The target is a WH1 domain-containing protein from Eumetazoa. The site in question lies mostly on its β-strands, where aromatic side chains sit among polar and positively charged ones, with a smaller contribution from loops.

Target sequence: MLLFCIPSSEVSIAQSRASVMIYDDANKKWIPAGGSSGISRVHIYHHQVNSTYRVVGRKQNDHQVVINCAILKGLKYNQATPTFHQWRDARQVYGLNFGSKEDADVFAQAMLSALEALSQQGSGKG

The starting design is a helical minibinder of 65 residues: MKEMSKEEEEEEIEWIYLTVLIFFMMQGDEEAMEKLRKLYEEYKEGEISAEEFMERLEEILKSSR

Folding the sequences together gives this model.
């Protein structure tokens, strides 16, 4: 259903396979986003008209959207390990557990490119 | 929501905590995870400063090879 929500003005600039995690602050644990473990296809979409970016990920087995978050100026993208990267927004802390360093590198390069582009639109203030 | 230093400091410390927590989780180092959780709670409760948190975090990291 939510794949239908990708408008034609958005173009994927990267896709990688990862398990999407959310930090559960109440239990002090990382847990699978969407409630169940599994590999997702995670994209960074660029909105060509608005010049915005977002991360959208869908489970491969049931197509559930498990992440849909904006990439805002000043986002701190933390490559905590070679295969686990994380960041936060106002609501949640997200983690991507990549199946390989290659997938992680592809995604990180695109994220850093998006952040650089967002910085050039303004002063780079968060 | 990016007002000043106390909220930003708390966000930075949380980010660091989460980074190191996943590092220990991937190693299966439960003892280090528990030390880290306790240290973060001390910070959250105001018992230690951000500087003290970072110093003790470095000690945990060194002891968890």

All structures here are computed, and whether a mutation raises or lowers binding is a prediction that no measurement has confirmed. Each variant is made from the best design so far, which I call the working design, and is compared with it. The starting design cannot be placed reliably on the target, so there are no trustworthy contacts to begin from.

Once Leu18Tyr is introduced in the binder's first helix, it is predicted to become a weaker binder. An aliphatic side chain gives way to a larger ring with a hydroxyl. Neither version docks convincingly, so a poor fit of that ring is only a guess. Leu18 stays.

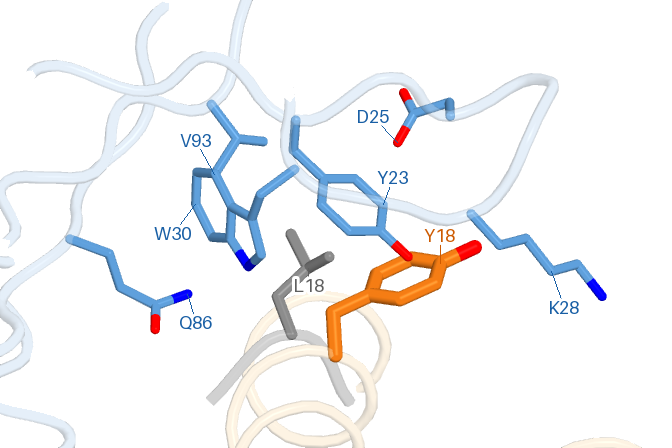
Leu18Tyr near target Tyr23, Trp30 and Val93, with the old side chain in gray, the new one in orange and target residues in blue. These views use one predicted model apiece and draw its polar contacts as dashes; only those that persist from model to model count as bonds in the text.

The Glu11Ala form of the binder is expected to grip the target less tightly. This removes a negative charge from the first helix. Alanine suits helices well, so I would suspect the lost carboxylate, given the lysines and arginine at the site, but there is no dependable pose to check that against.

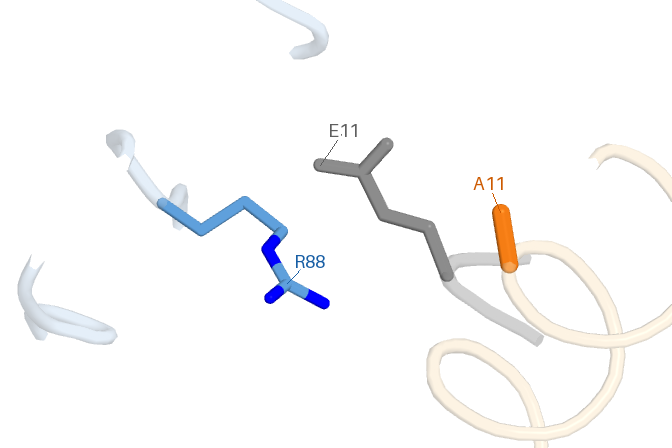
Glu11Ala on the binder, shown with target Arg88.

For the binder carrying Thr19His, also in the first helix, the computed association with the target is disfavored relative to the working design. Histidine puts a bulkier ring in place of a small hydroxyl-bearing side chain. Size or hydrogen bonding could matter, though the binding geometry is uncertain both before and after.

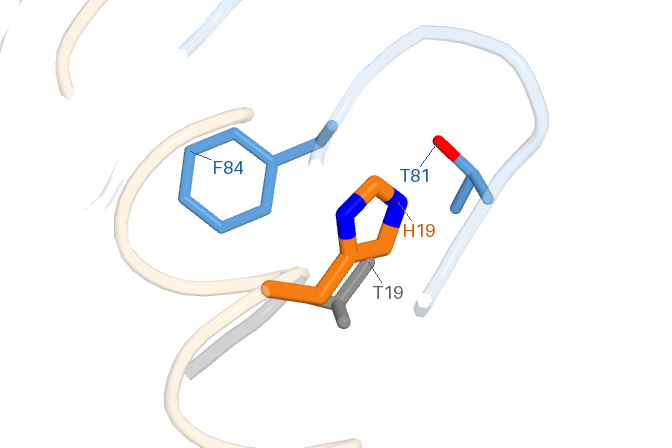
Thr19His with target Thr81 and Phe84, the earlier binder overlaid on the variant's pose.

Leu21Asp probably impairs binding, going by the prediction. Aspartate is short, charged and a poor helix former, so it may cost the first helix both nonpolar surface and stability. No reliable contacts are available to separate those possibilities.

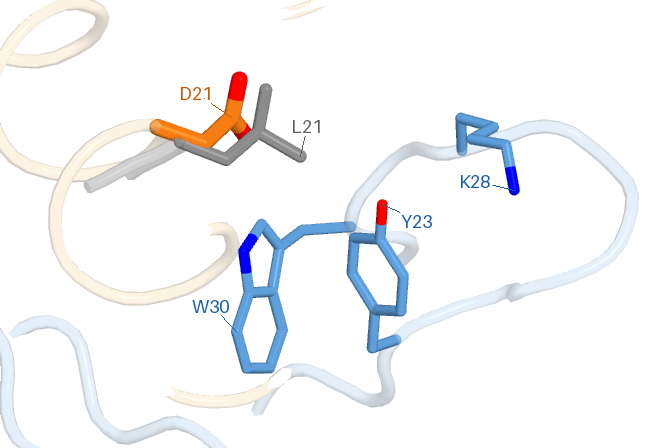
Leu21Asp alongside target Tyr23, Lys28 and Trp30.

The predicted affinity of the Glu14Gln variant, set against the working design, comes out even. Glutamine keeps the shape of this first-helix side chain while removing its charge. The binder's placement remains unsettled, and the mutation is not carried forward.

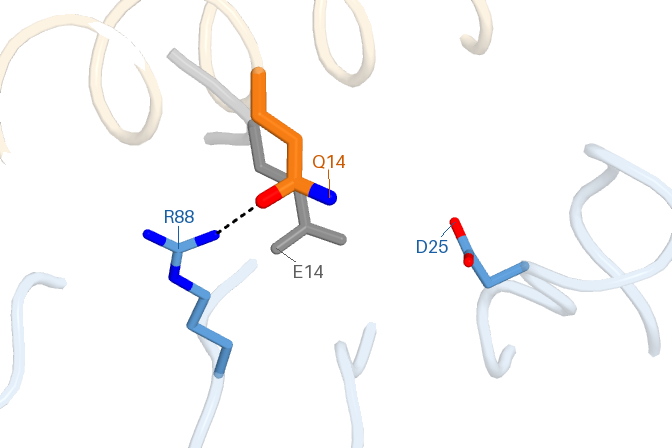
Glu14Gln with target Asp25 and Arg88.

The Arg37Tyr variant's modelled affinity for the target seems about the same as that of the working design. Here the second helix trades a flexible, positive side chain for a neutral aromatic one. Without a well-defined complex, I cannot say why the exchange is tolerated. Arg37 is retained.

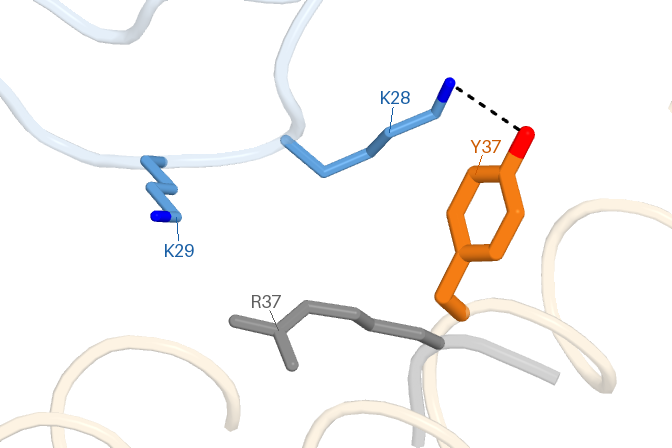
Arg37Tyr beside target Lys28 and Lys29.

Once Glu12Gln is introduced, the binder is predicted to be neither tighter nor weaker. The new glutamine, in the first helix, makes no consistent contact with the target, which would fit a position that contributes little to the interface. The working design keeps its glutamate.

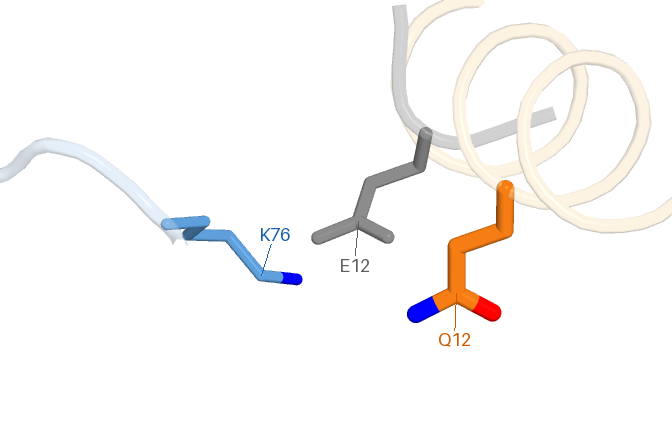
Glu12Gln, drawn with target Lys76.

The Leu18Ile form of the binder is computed to grip the target less tightly. Isoleucine matches leucine in size and is similarly greasy, but it branches closer to the backbone. Together with the tyrosine result, this suggests that position 18 is sensitive to shape, although the poses are too uncertain to show how.

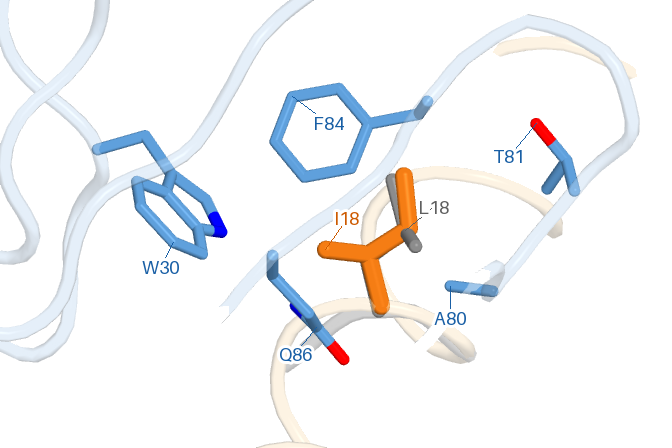
Leu18Ile with target Trp30, Phe84 and Gln86, the earlier binder superimposed on the variant's pose.

With Thr19Ile, the predicted association is disfavored relative to the working design. Isoleucine keeps threonine's branching but is larger and has no hydroxyl. Since histidine also loses ground, a small polar side chain may be what suits this position. That inference rests on the outcomes alone.

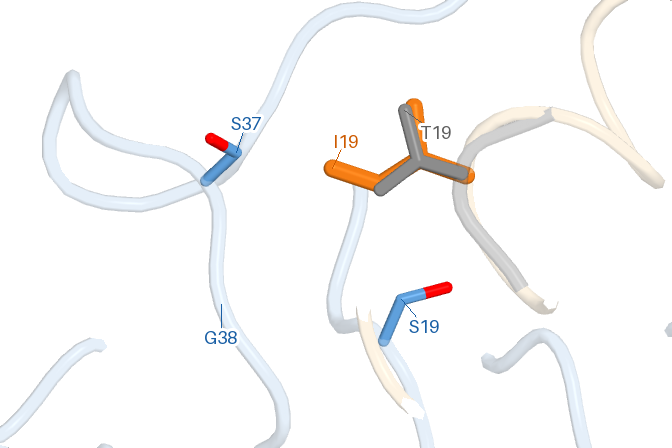
Thr19Ile with target Ser19, Ser37 and Gly38, the earlier binder laid over the variant's pose.

Leu21Arg probably weakens binding in the modelled complex, which again has no settled arrangement. Arginine is comfortable in helices, so helix disruption is an unlikely common explanation for this result and the aspartate one. With both charges disfavored, the simpler reading is that position 21 prefers a hydrophobic residue.

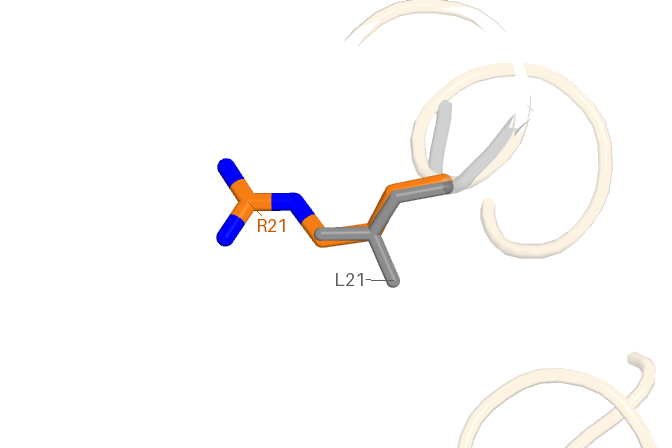
Leu21Arg, with the earlier binder overlaid on the variant's pose and no target residue near enough to draw.

The computed affinity of the Glu41Asp variant comes out level with the working design. This second-helix mutation keeps the charge and shortens the side chain by one methylene. No dependable contacts explain the result, and the starting sequence remains the working design.

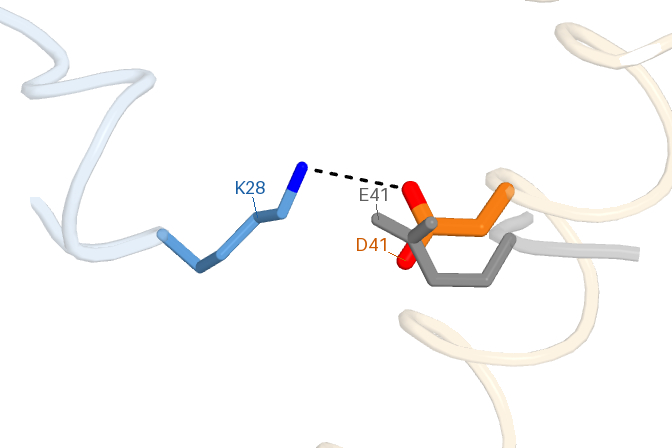
Glu41Asp shown with target Lys28.

The Tyr17Gly variant's predicted affinity appears lower than that of the working design. Glycine removes the whole aromatic side chain and makes the backbone of the first helix more flexible. Either effect could be responsible, and the uncertain docking does not distinguish them.

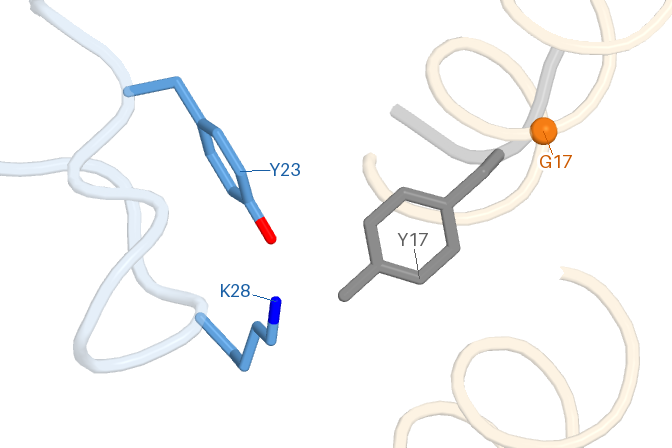
Tyr17Gly next to target Tyr23 and Lys28.

Once Tyr17Trp is introduced, the binder is predicted to become a tighter binder. It also adopts a credible pose, in which Trp17 hydrogen-bonds to target Tyr23 and rests against both that tyrosine and target Lys28. An indole offers a hydrogen-bond donor and a broad face, well suited to an aromatic neighbor and the aliphatic stem of a lysine. The order of glycine, tyrosine and tryptophan suggests that more aromatic surface helps here. This variant becomes the working design.

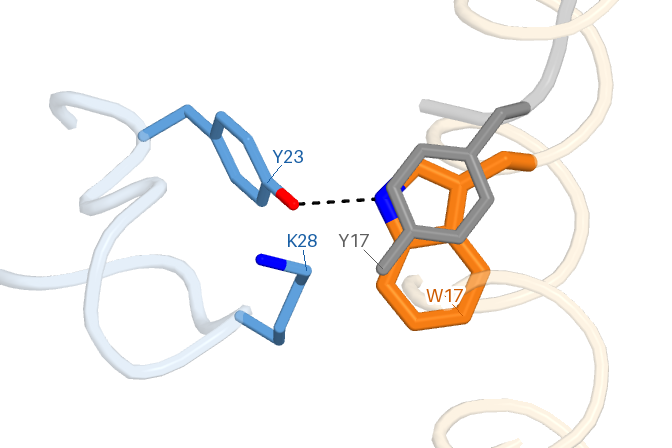
Tyr17Trp next to target Tyr23 and Lys28.

The Trp15Gln form of the binder is expected to grip the target much less tightly. In the working design, Trp15 on the first helix lies against target Lys76 and Asn78. With glutamine, the binder no longer has a reliable placement at all. A smaller, polar amide presumably cannot replace the flat surface that the indole presents to those residues.

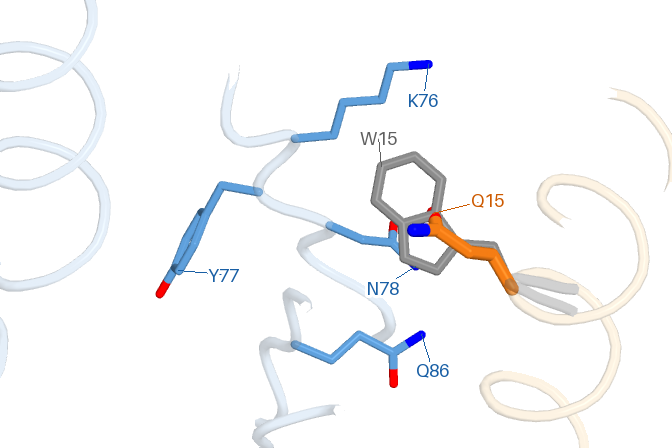
Trp15Gln with target Lys76, Asn78 and Gln86, the variant overlaid on the earlier design's pose.

For the binder carrying Trp15Leu, the modelled association is disfavored relative to the working design. The pose that puts Trp15 against target Lys76 and Asn78 again becomes uncertain, but the penalty is smaller than with glutamine. Leucine may preserve some of the nonpolar contribution while lacking the reach of the ring.

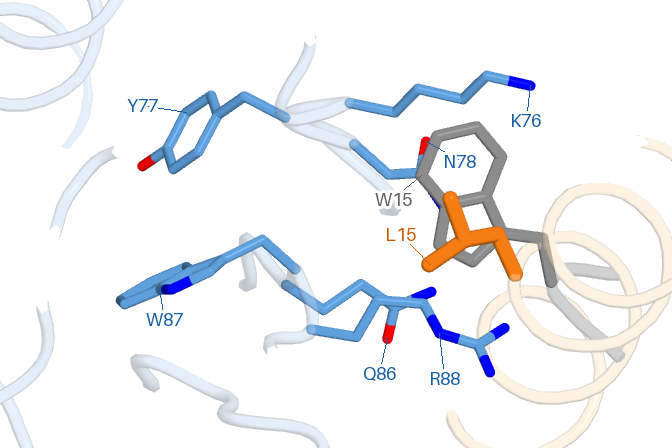
Trp15Leu among target Lys76, Asn78, Gln86 and Arg88.

Trp15Asp is predicted to impair binding severely. One might hope for a salt bridge to target Lys76 in place of the old packing, but no well-defined complex emerges. Both polar replacements fare worse than leucine, which points to a need for a large hydrophobic surface. Trp15 stays.

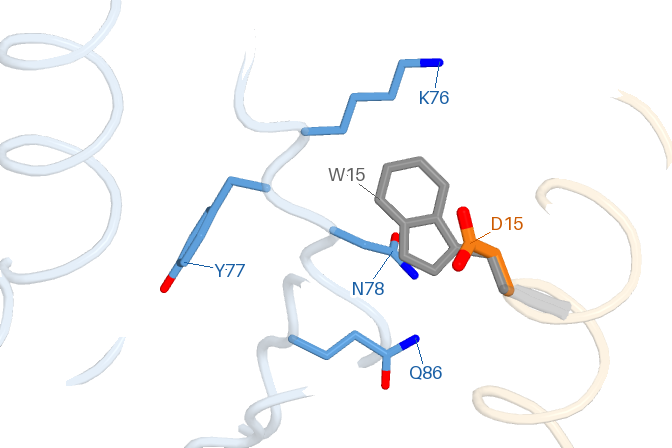
Trp15Asp with target Lys76, Tyr77 and Asn78, the variant superimposed on the earlier design's pose.

The computed affinity of the Arg37Trp variant, set against the working design, comes out far behind. Arg37 reaches from the second helix to hydrogen-bond with the backbone of target Lys28 and also lies along that residue. With tryptophan, the docking becomes unreliable, perhaps because a rigid ring cannot reproduce that reach. Tyrosine is tolerated here in the starting design, but that design has no settled pose to lose. Since background and substitution both differ, arginine may matter only once Trp17 is present, or tryptophan may simply be too bulky. Arg37 is kept.

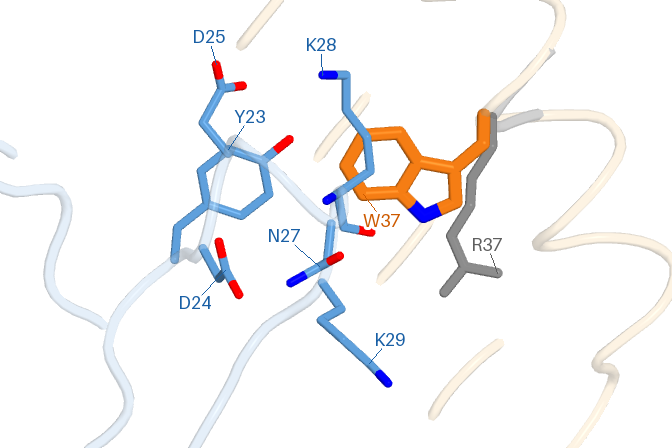
Arg37Trp with target Asn27, Lys28 and Lys29, the variant laid over the earlier design's pose.

The Ile22Phe variant's predicted affinity appears much higher than that of the working design. Ile22, in the first helix, already touches target Trp30 and Phe84. Phenylalanine keeps both contacts and extends to target Met21 and Asn97, so its ring plausibly fills this largely aromatic patch more completely.

Other contacts shift too. The backbone of binder Leu18 gains a hydrogen bond to target Trp30, and binder Leu21 now meets target Tyr23 and Lys29, while binder Tyr40 loses its contact with target Lys28. Some of the benefit may therefore come from the helix seating differently. The mutation is kept.

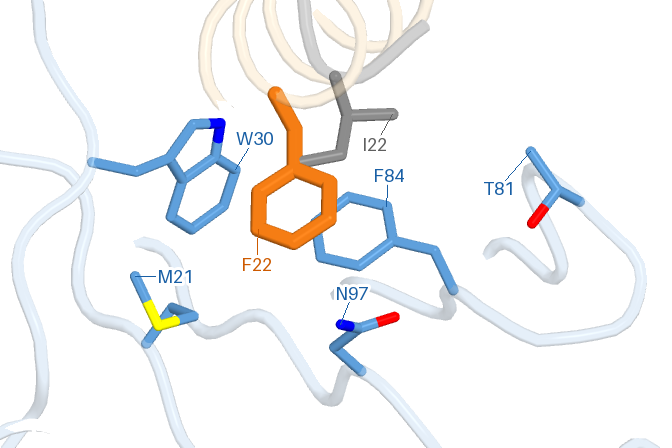
Ile22Phe among target Met21, Trp30, Phe84 and Asn97.

The best design overall is Tyr17Trp + Ile22Phe, which has a confidently modelled interface and is predicted to bind far better than the start.

Its sequence: MKEMSKEEEEEEIEWIWLTVLFFFMMQGDEEAMEKLRKLYEEYKEGEISAEEFMERLEEILKSSR

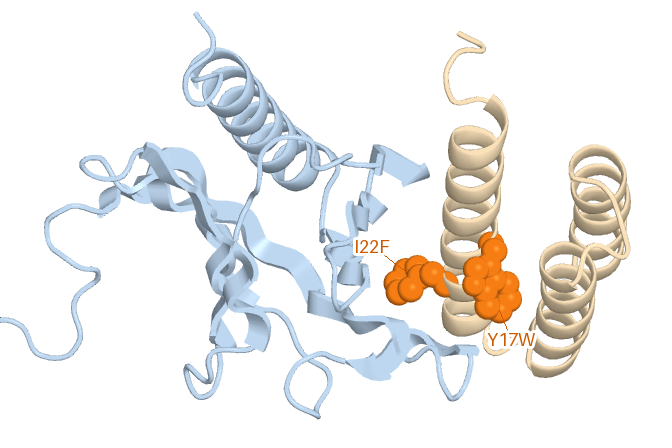
The whole final complex, with the target in pale blue, the binder in pale orange and the Tyr17Trp + Ile22Phe side chains as orange spheres.

What the predictions favor against this target is a helix that presents large aromatic side chains to the strands. On the binder, that means phenylalanine at 22 for the patch formed by target Met21, Trp30, Phe84 and Asn97, tryptophan at 17 for target Tyr23 and Lys28, and tryptophan at 15 for target Lys76 and Asn78. Between them, leucine is the preferred residue of those tried at 18 and 21. In the final model both leucines cover target Tyr23 and Trp30, which may explain in hindsight their sensitivity to shape and charge, respectively. Binder Met25 also touches target Trp30, though its contribution is untested.

Around that core, the predictions favor a few well-placed polar residues. Binder Thr19 sits against target Ala80 and hydrogen-bonds to target Gln86, binder Glu11 forms a salt bridge with target Lys76, and binder Arg37 holds the backbone of target Lys28. Binder Glu14 pairs with target Arg88, but glutamine does about as well in the starting design, so that charge may be dispensable. Positions 12 and 41 likewise accept conservative changes in that background.

The changes to avoid, by these predictions, are smaller and especially polar residues at 15, glycine at 17, tyrosine or isoleucine at 18, bulkier replacements for the threonine at 19, either charge at 21, alanine in place of the acid at 11, and tryptophan at 37.